# Reading a minibinder's interface with a SnoaL-like protein

The target is a SnoaL-like domain-containing protein from Alphaproteobacteria.

Target sequence: MSKGDAQGIVDLFAPDGVIFDPVGSQERRGKELFDFFQGSFEAMGGFIEMRLEGEVRIAGDYGAAAFVARMTIDGQDMIVETLDVMKFDENGKIASTHNYWGATNVKAGRKPEKLA

Starting minibinder: KISKKKLKKNAKKAKKNLKKFLKENYGEEAAKTVDSIDTDSEDALVMLAALALVFSKGQFAKAILN

Predicted starting complex, target first:
């Protein structure tokens, strides 16, 4: 069990916060949300680098950001492109997030270099 | 409507938690990724949240590349 680390990500969410990741999949919330992040950590290797694409967009209670990530999953280097659209509640917690990515956004990566 | 003070407070907590997570699971170099995020910026919480949400991709990304 990742001590506090998975909880640190889950703590970004409102108690009834929901994730759609990717969009088009069933929603996850509560215990399902926690299990989702913990399960994904087991699949991921010991390397990651991430870069914001363009600018963050904020409108009212919504924020949107795009990231490109290079990571190792099950020994395979990958590039994942995602656009996440989040709604925040009055306490600044994620009430919902819709994460746009799919097959065209996953590419085989080359060996990553260290982040500068 | 959320106040700027609450956004800044949540961004600082999110940055601390995400840095700890990255350090413990991916090492010090990964953890330094969050150091450049300015928690006084109105964008910080969105950036930190989006960054953290990258870590949901592992299982499904592998399936797509098979």
């Amino acid at each position: 069990m990742s001590k506090g680390d998975a909880q640190g990500i889950v703590d970004l969410f409102a108690p009834d916060g929901v994730i759609f990741d990717p969009v088009g999949s069933q929603e996850r919330r509560g215990k399902e949300l926690f299990d989702f992040f913990q399960g994904s950590f087991e699949a991921m290797g010991g390397f990651i680098e991430m870069r914001l694409e363009g600018e963050v967009r904020i409108a009212g209670d919504y924020g949107a950001a795009a990231f490109v990530a290079r990571m190792t999953i099950d020994g395979q280097d990958m590039i994942v492109e995602t656009l996440d659209v989040m709604k925040f509640d009055e306490n600044g917690k994620i009430a919902s997030t819709h994460n746009y990515w799919g097959a065209t956004n996953v590419k085989a990566g080359r060996k990553p270099e260290k982040l500068a | 409507k959320i106040s700027k003070k609450k956004l800044k407070k949540n961004a600082k907590k999110a940055k601390k938690n995400l840095k700890k997570f990255l350090k413990e699971n991916y090492g010090e170099e990964a953890a330094k990724t969050v150091d450049s995020i300015d928690t006084d910026s109105e964008d910080a919480l969105v950036m930190l949240a989006a960054l953290a949400l990258v870590f949901s991709k592992g299982q499904f990304a592998k399936a797509i590349l098979n």

All structures and effects on binding described here are computed estimates, and none has been measured.

## The binder's third helix and the target's strands

In the starting binder, L53 on the third helix rests against target F13, F37, M86 and T97, while E24 on the first helix makes no lasting contact. What does E24L + L53R do?

It is expected to reduce affinity greatly. The variant cannot be placed reliably on the target, so its contacts are unknown. A long, charged arginine plausibly fits this largely nonpolar pocket badly, although E24L may contribute.

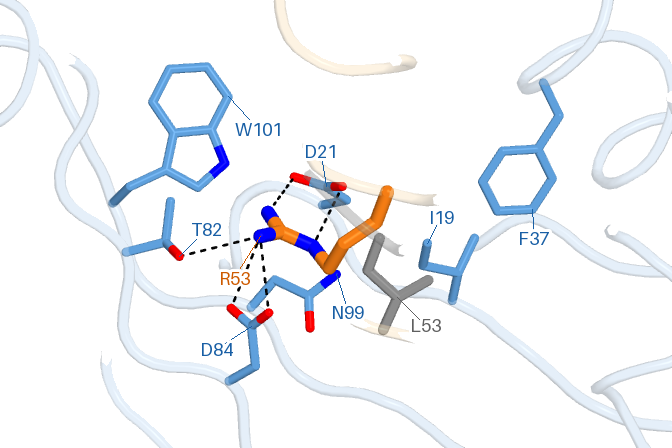
L53R is shown near target D21, F37 and D84, with the old side chain gray, the new one orange and target residues blue. Throughout, dashed lines are the polar contacts of just the one model drawn; the discussion ignores those that don't recur across predictions.

Binder K20 has no stable partner, and E29, on the second helix, only grazes target L115. How does K20R + E29Q compare with the start?

Predicted affinity is about the same. Neither new side chain holds a contact, as suits positions at the margin of the interface. The starting sequence remains the working design.

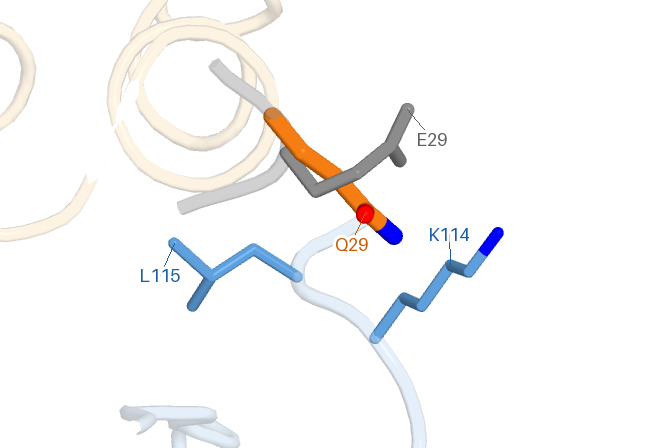
E29Q is shown with target K114 and L115.

On the third helix, A49 brushes target L12, M86 and I94, and L51 lies against target M50 and F67. What follows from A49R + L51A?

This variant is predicted to bind far more weakly, and no dependable complex emerges. Arginine may crowd a nonpolar space while alanine gives up hydrophobic packing, but the two effects cannot be separated.

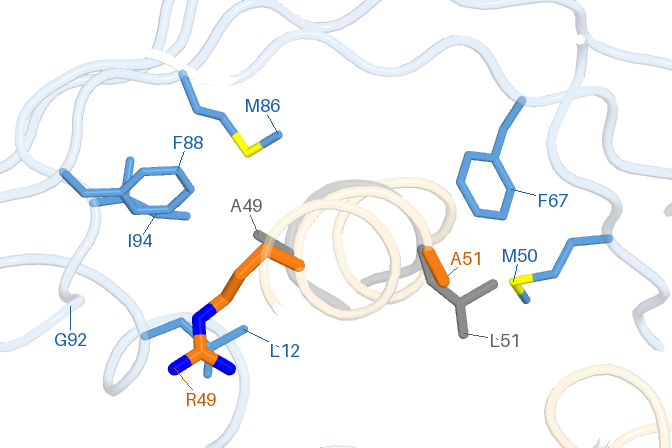
A49R and L51A are shown among target L12, M50, F67, M86 and I94.

Binder A50 shares target F67 with its neighbor L51, which also touches target M50. What happens with A50Q + L51Y?

The pair is expected to reduce affinity. Q50 touches target F67 and hydrogen-bonds to target D84 and the A65 backbone, while Y51 keeps only M50. Binder V46 also loses target I58. The new hydrogen bonds apparently do not repay the disturbed packing.

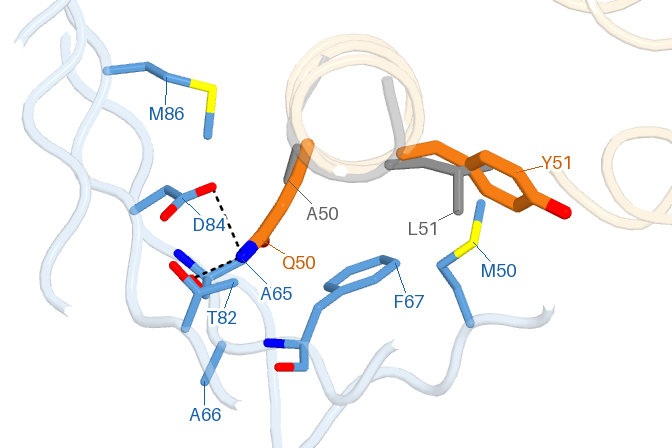
A50Q and L51Y are shown with target M50, A65, F67 and D84.

L53 occupies the pocket by target F13 and F37, and L65, at the end of the same helix, meets target M78 and V106. How does L53K + L65I fare?

Weaker binding is predicted. K53 forms a salt bridge with target D84 and keeps T97, but leaves F13, F37 and M86. I65 trades target V106 for I73. Burying a charge costs solvation energy, which the salt bridge may not recover.

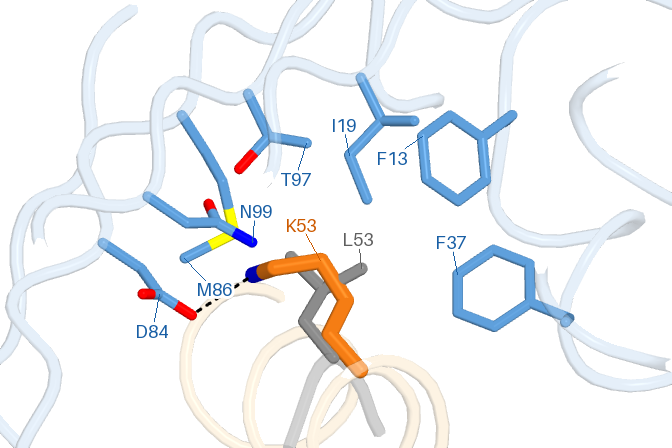
L53K is shown with target F13, F37, D84 and T97.

Binder D43 begins the third helix against target V56, and A50 faces target F67. What is the effect of D43Y + A50W?

Affinity is expected to fall sharply, and the binder's position becomes uncertain. Tryptophan probably needs more room than position 50 offers, though removing an aspartate from the start of a helix could also matter.

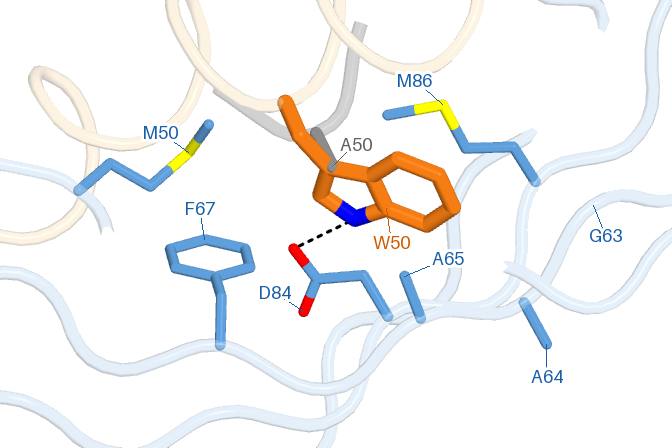
A50W is shown near target A65, F67 and M86.

Binder L45 leans on target F88 and G92, whereas E29 scarcely reaches target L115. What does E29D + L45E change?

The variant is predicted to bind more weakly. E45 keeps target F88 but loses G92, and D29 has no regular partner. Since position 29 accepted glutamine earlier, the likelier cause is a carboxylate placed against an aromatic surface.

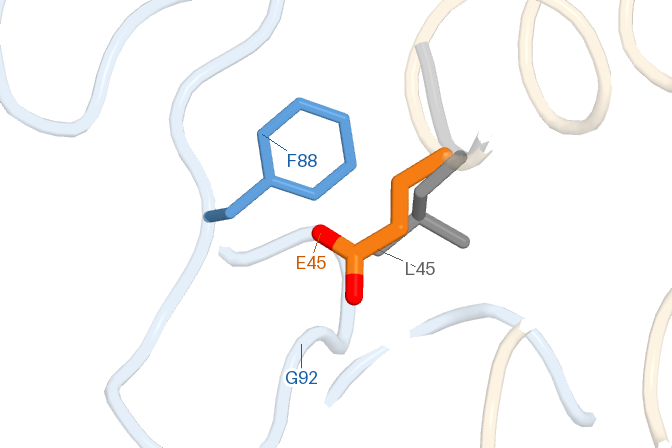
L45E is shown beside target F88 and G92.

L53 contacts target F13, F37, M86 and T97, and L65 contacts target M78 and V106. What comes of the aromatic replacements L53Y + L65F?

They are expected to reduce affinity. Both keep the old partners, with Y53 adding target I19, I94 and N99, and F65 adding target A108. However, binder V46 loses target I58, and K57 no longer lies against target D21. The extra bulk may shift the helix out of its seat.

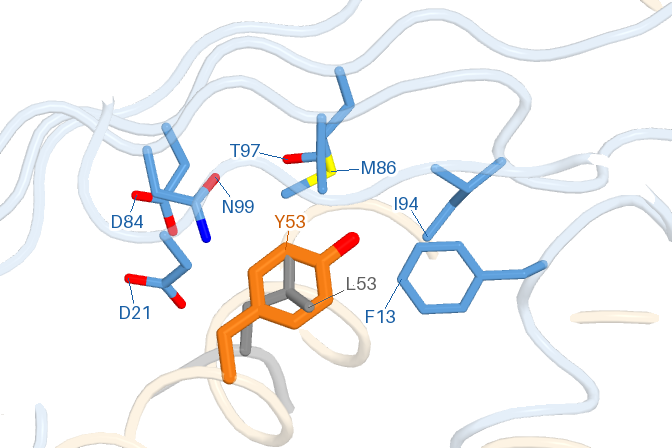
L53Y is shown among target F13, M86, I94, T97 and N99.

## Around target D21, S40 and D84

Binder S56, in the third helix, hydrogen-bonds to target D21, touches F36 and F37, and bonds to S40 through its backbone. E24 has no settled contact. What does E24D + S56G do?

This pair is expected to enhance affinity, and it becomes the working design. G56 retains only the backbone bond to target S40, and D24 stays free. Binder K57, already paired with target D21, gains a salt bridge to D84, while binder N25 reaches target F41 and A49 reaches F88. Removing the serine side chain may let the helix settle better, although neither replacement is tested alone.

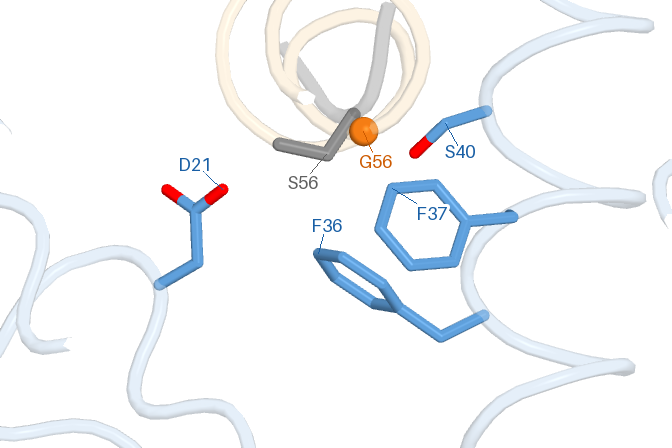
S56G is shown with target D21, F36, F37 and S40.

G56 now bonds to target S40, and K57 bridges target D21 and D84 while lying along T82 and W101. How does G56N + K57F compare?

Much weaker binding is predicted, with no trustworthy placement of the binder. Phenylalanine cannot balance the acidic pair, and asparagine may crowd position 56. Either could account for the loss.

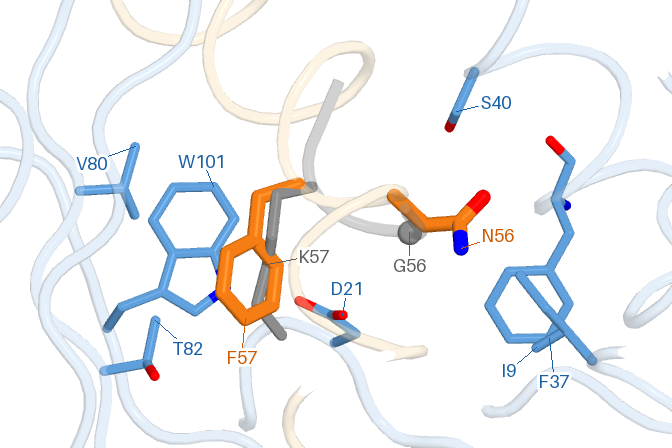
G56N and K57F are shown near target D21, F37, S40 and W101.

In the working design, L53 touches target D84 as well as F13, F37, M86 and T97, and I64 rests on target A103 and V106. What results from L53I + I64T?

The replacements are expected to reduce affinity. T64 keeps the same partners, but I53 loses target D84 and M86. Isoleucine branches closer to the backbone than leucine and may fill the pocket less well. Threonine's polarity could add to the cost.

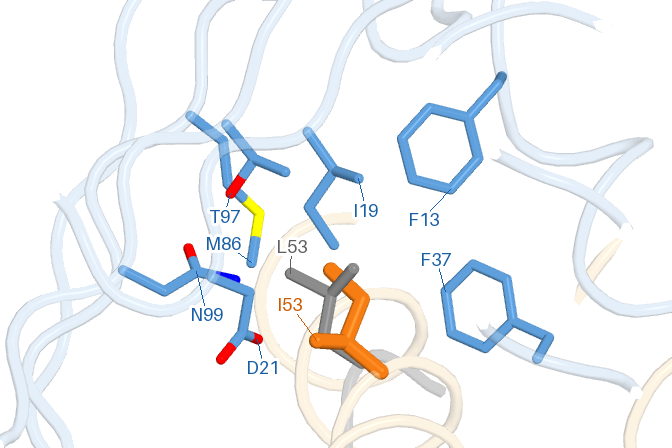
L53I is shown with target F13, F37, M86 and T97.

Binder K6, on the first helix, hydrogen-bonds to target N91, and G58, on the third, skims target S40, A43, M44 and I73. What about K6L + G58D?

A large drop in affinity is predicted. L6 touches target N91 without the hydrogen bond. D58 bonds to target S40 but also sits against M44 and I73, and binder F21 loses target I9. A charge wedged beside nonpolar side chains is a plausible culprit.

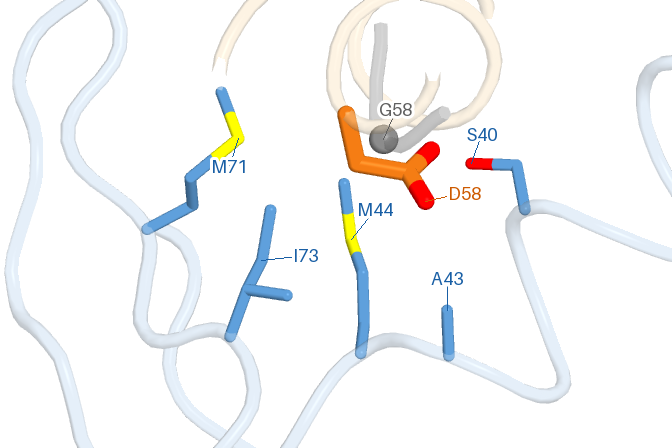
G58D is shown with target S40, A43, M44 and I73.

Binder A49 now meets target F88 and I94, a turn away from L53 in its pocket by target F13 and F37. How does A49V + L53N turn out?

Affinity is expected to stay about level, and the working design is unchanged. V49 adds target M86, while N53 exchanges the leucine's packing for hydrogen bonds to target D84 and T97. Asparagine resembles leucine in shape and may satisfy the pocket's polar side, though valine could be offsetting a loss.

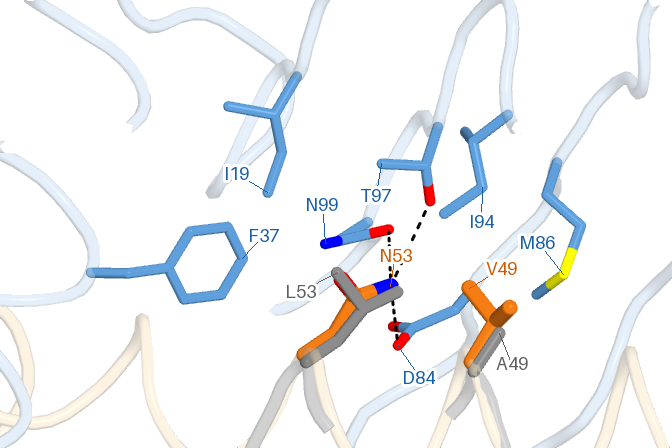
A49V and L53N are shown with target D84, M86, I94 and T97.

Binder T33, on the second helix, touches target F47, and K57 pairs with target D21 and D84. What does T33S + K57Y bring?

The variant is predicted to bind much more weakly. S33 lets go of target F47. Y57 reaches target M71 and V80 and hydrogen-bonds to D84, but the salt bridges are gone. Together with the phenylalanine variant, this suggests that ring packing cannot stand in for positive charge here.

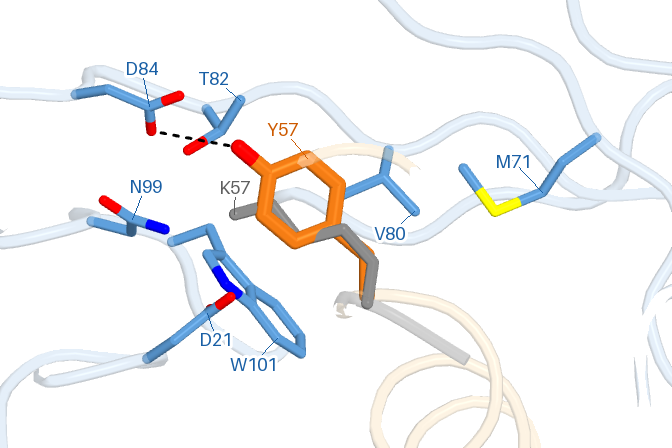
K57Y is shown among target D21, M71, V80, D84 and W101.

## Along the sides and ends of the third helix

Binder A50 sits on target F67, and V54 touches target F47, M50 and A69. What is the outcome of A50P + V54L?

Expected affinity falls steeply. P50 adds target M50 and M86, and L54 swaps target F47 for M71, while binder L45 and V46 lose target G92 and I58, respectively. Proline lacks the backbone hydrogen that a helix needs, so distortion is a likely explanation.

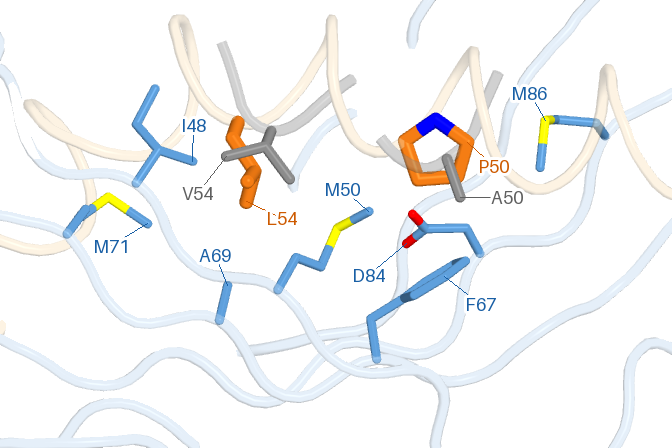
A50P and V54L are shown with target M50, F67, A69, M71 and M86.

Binder V46 nestles among target V56, I58, G63 and F88, and F60 lies on target P22, W101 and G102. How does V46Y + F60G perform?

Tighter binding is predicted, making this the new working design. Y46 keeps the valine's partners and adds target Y62 and M86, while G60 only grazes target W101. The gain could come from broader packing at 46 or from relieved crowding at 60, and this variant cannot distinguish them.

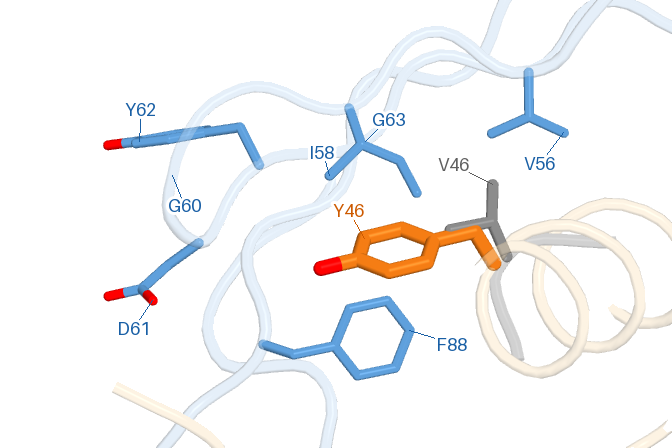
V46Y is shown with target V56, I58, Y62, G63 and F88.

Near the binder's N-terminus, I2 touches target E90 and G92, and V54 now contacts only target M50. What happens with I2L + V54I?

No clear change in affinity is predicted, so neither is carried forward. L2 keeps only target G92, and I54 adds target F67 and A69. Both sites seem to tolerate a similar aliphatic side chain.

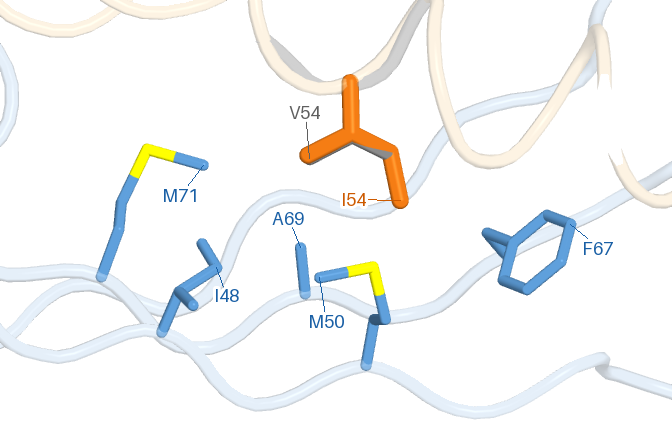
V54I is shown with target M50, F67 and A69.

Binder A30, on the second helix, lightly brushes target I48, and Y46 spreads over target V56, I58, Y62, G63, M86 and F88. What does A30Q + Y46V do?

It is expected to enhance affinity and becomes the working design. V46 returns to its original partners, Q30 still only brushes target I48, and binder N17 gains target G8. These contacts do not readily explain the improvement. Tyrosine is evidently dispensable, which hints that F60G contributed to the earlier gain.

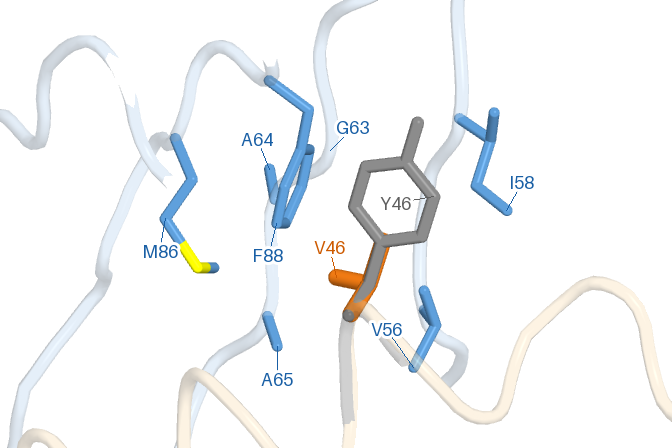
Y46V is shown with target V56, I58, G63 and F88.

Binder I37, in the loop before the third helix, just reaches target L115, and L53 contacts target F13, F37, D84, M86 and T97. What follows from I37Y + L53I?

The variant is predicted to bind more weakly. Y37 finds target M50, but I53 retains only target M86 and T97, and binder Y26 loses target G46 and F47. Both variants containing I53 shed pocket contacts, suggesting a poor match in shape.

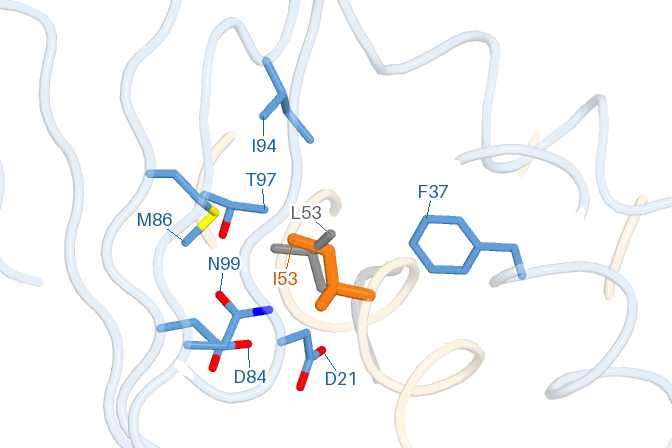
L53I is shown with target F37, D84, M86 and T97.

## What the target wants

The best design carries E24D + A30Q + S56G + F60G and is predicted to bind far more tightly than the start.

Final sequence: KISKKKLKKNAKKAKKNLKKFLKDNYGEEQAKTVDSIDTDSEDALVMLAALALVFGKGQGAKAILN

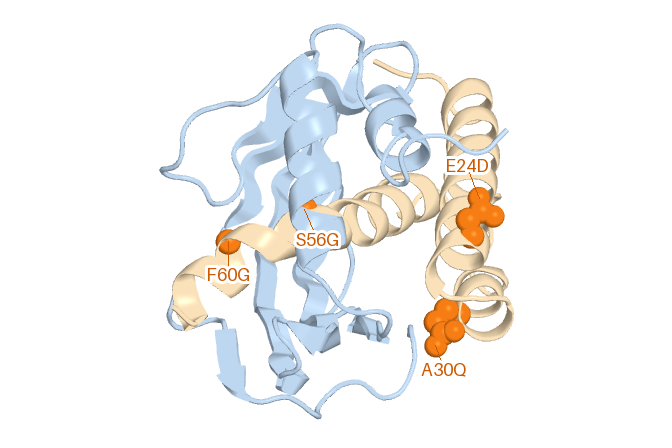
The final complex has the target in pale blue and the binder in pale orange, with side chains that differ from the start as orange spheres.

The predictions favor an intact third helix carrying most of the interface. Binder L45 and V46 cover the nonpolar patch around target F88, L51 and V54 meet target M50, and I64 and L65 rest on target V106. Positions 49 and 50 suit small side chains, and 53 suits leucine, with asparagine tolerated alongside V49. Position 57 appears to need a positive charge for target D21 and D84. Glycine is favored at 56 and 60 and retained at 58, though always judged alongside other replacements. Binder F21, Y26 and F55, never varied, supply aromatic packing around target I9, F41 and I48.

The predictions disfavor variants with charge at 45, 49, 53 or 58, rings at 50, 53 or 57, isoleucine at 53, or proline at 50. Fitting the available space and matching the local charge appear to matter more than adding contacts.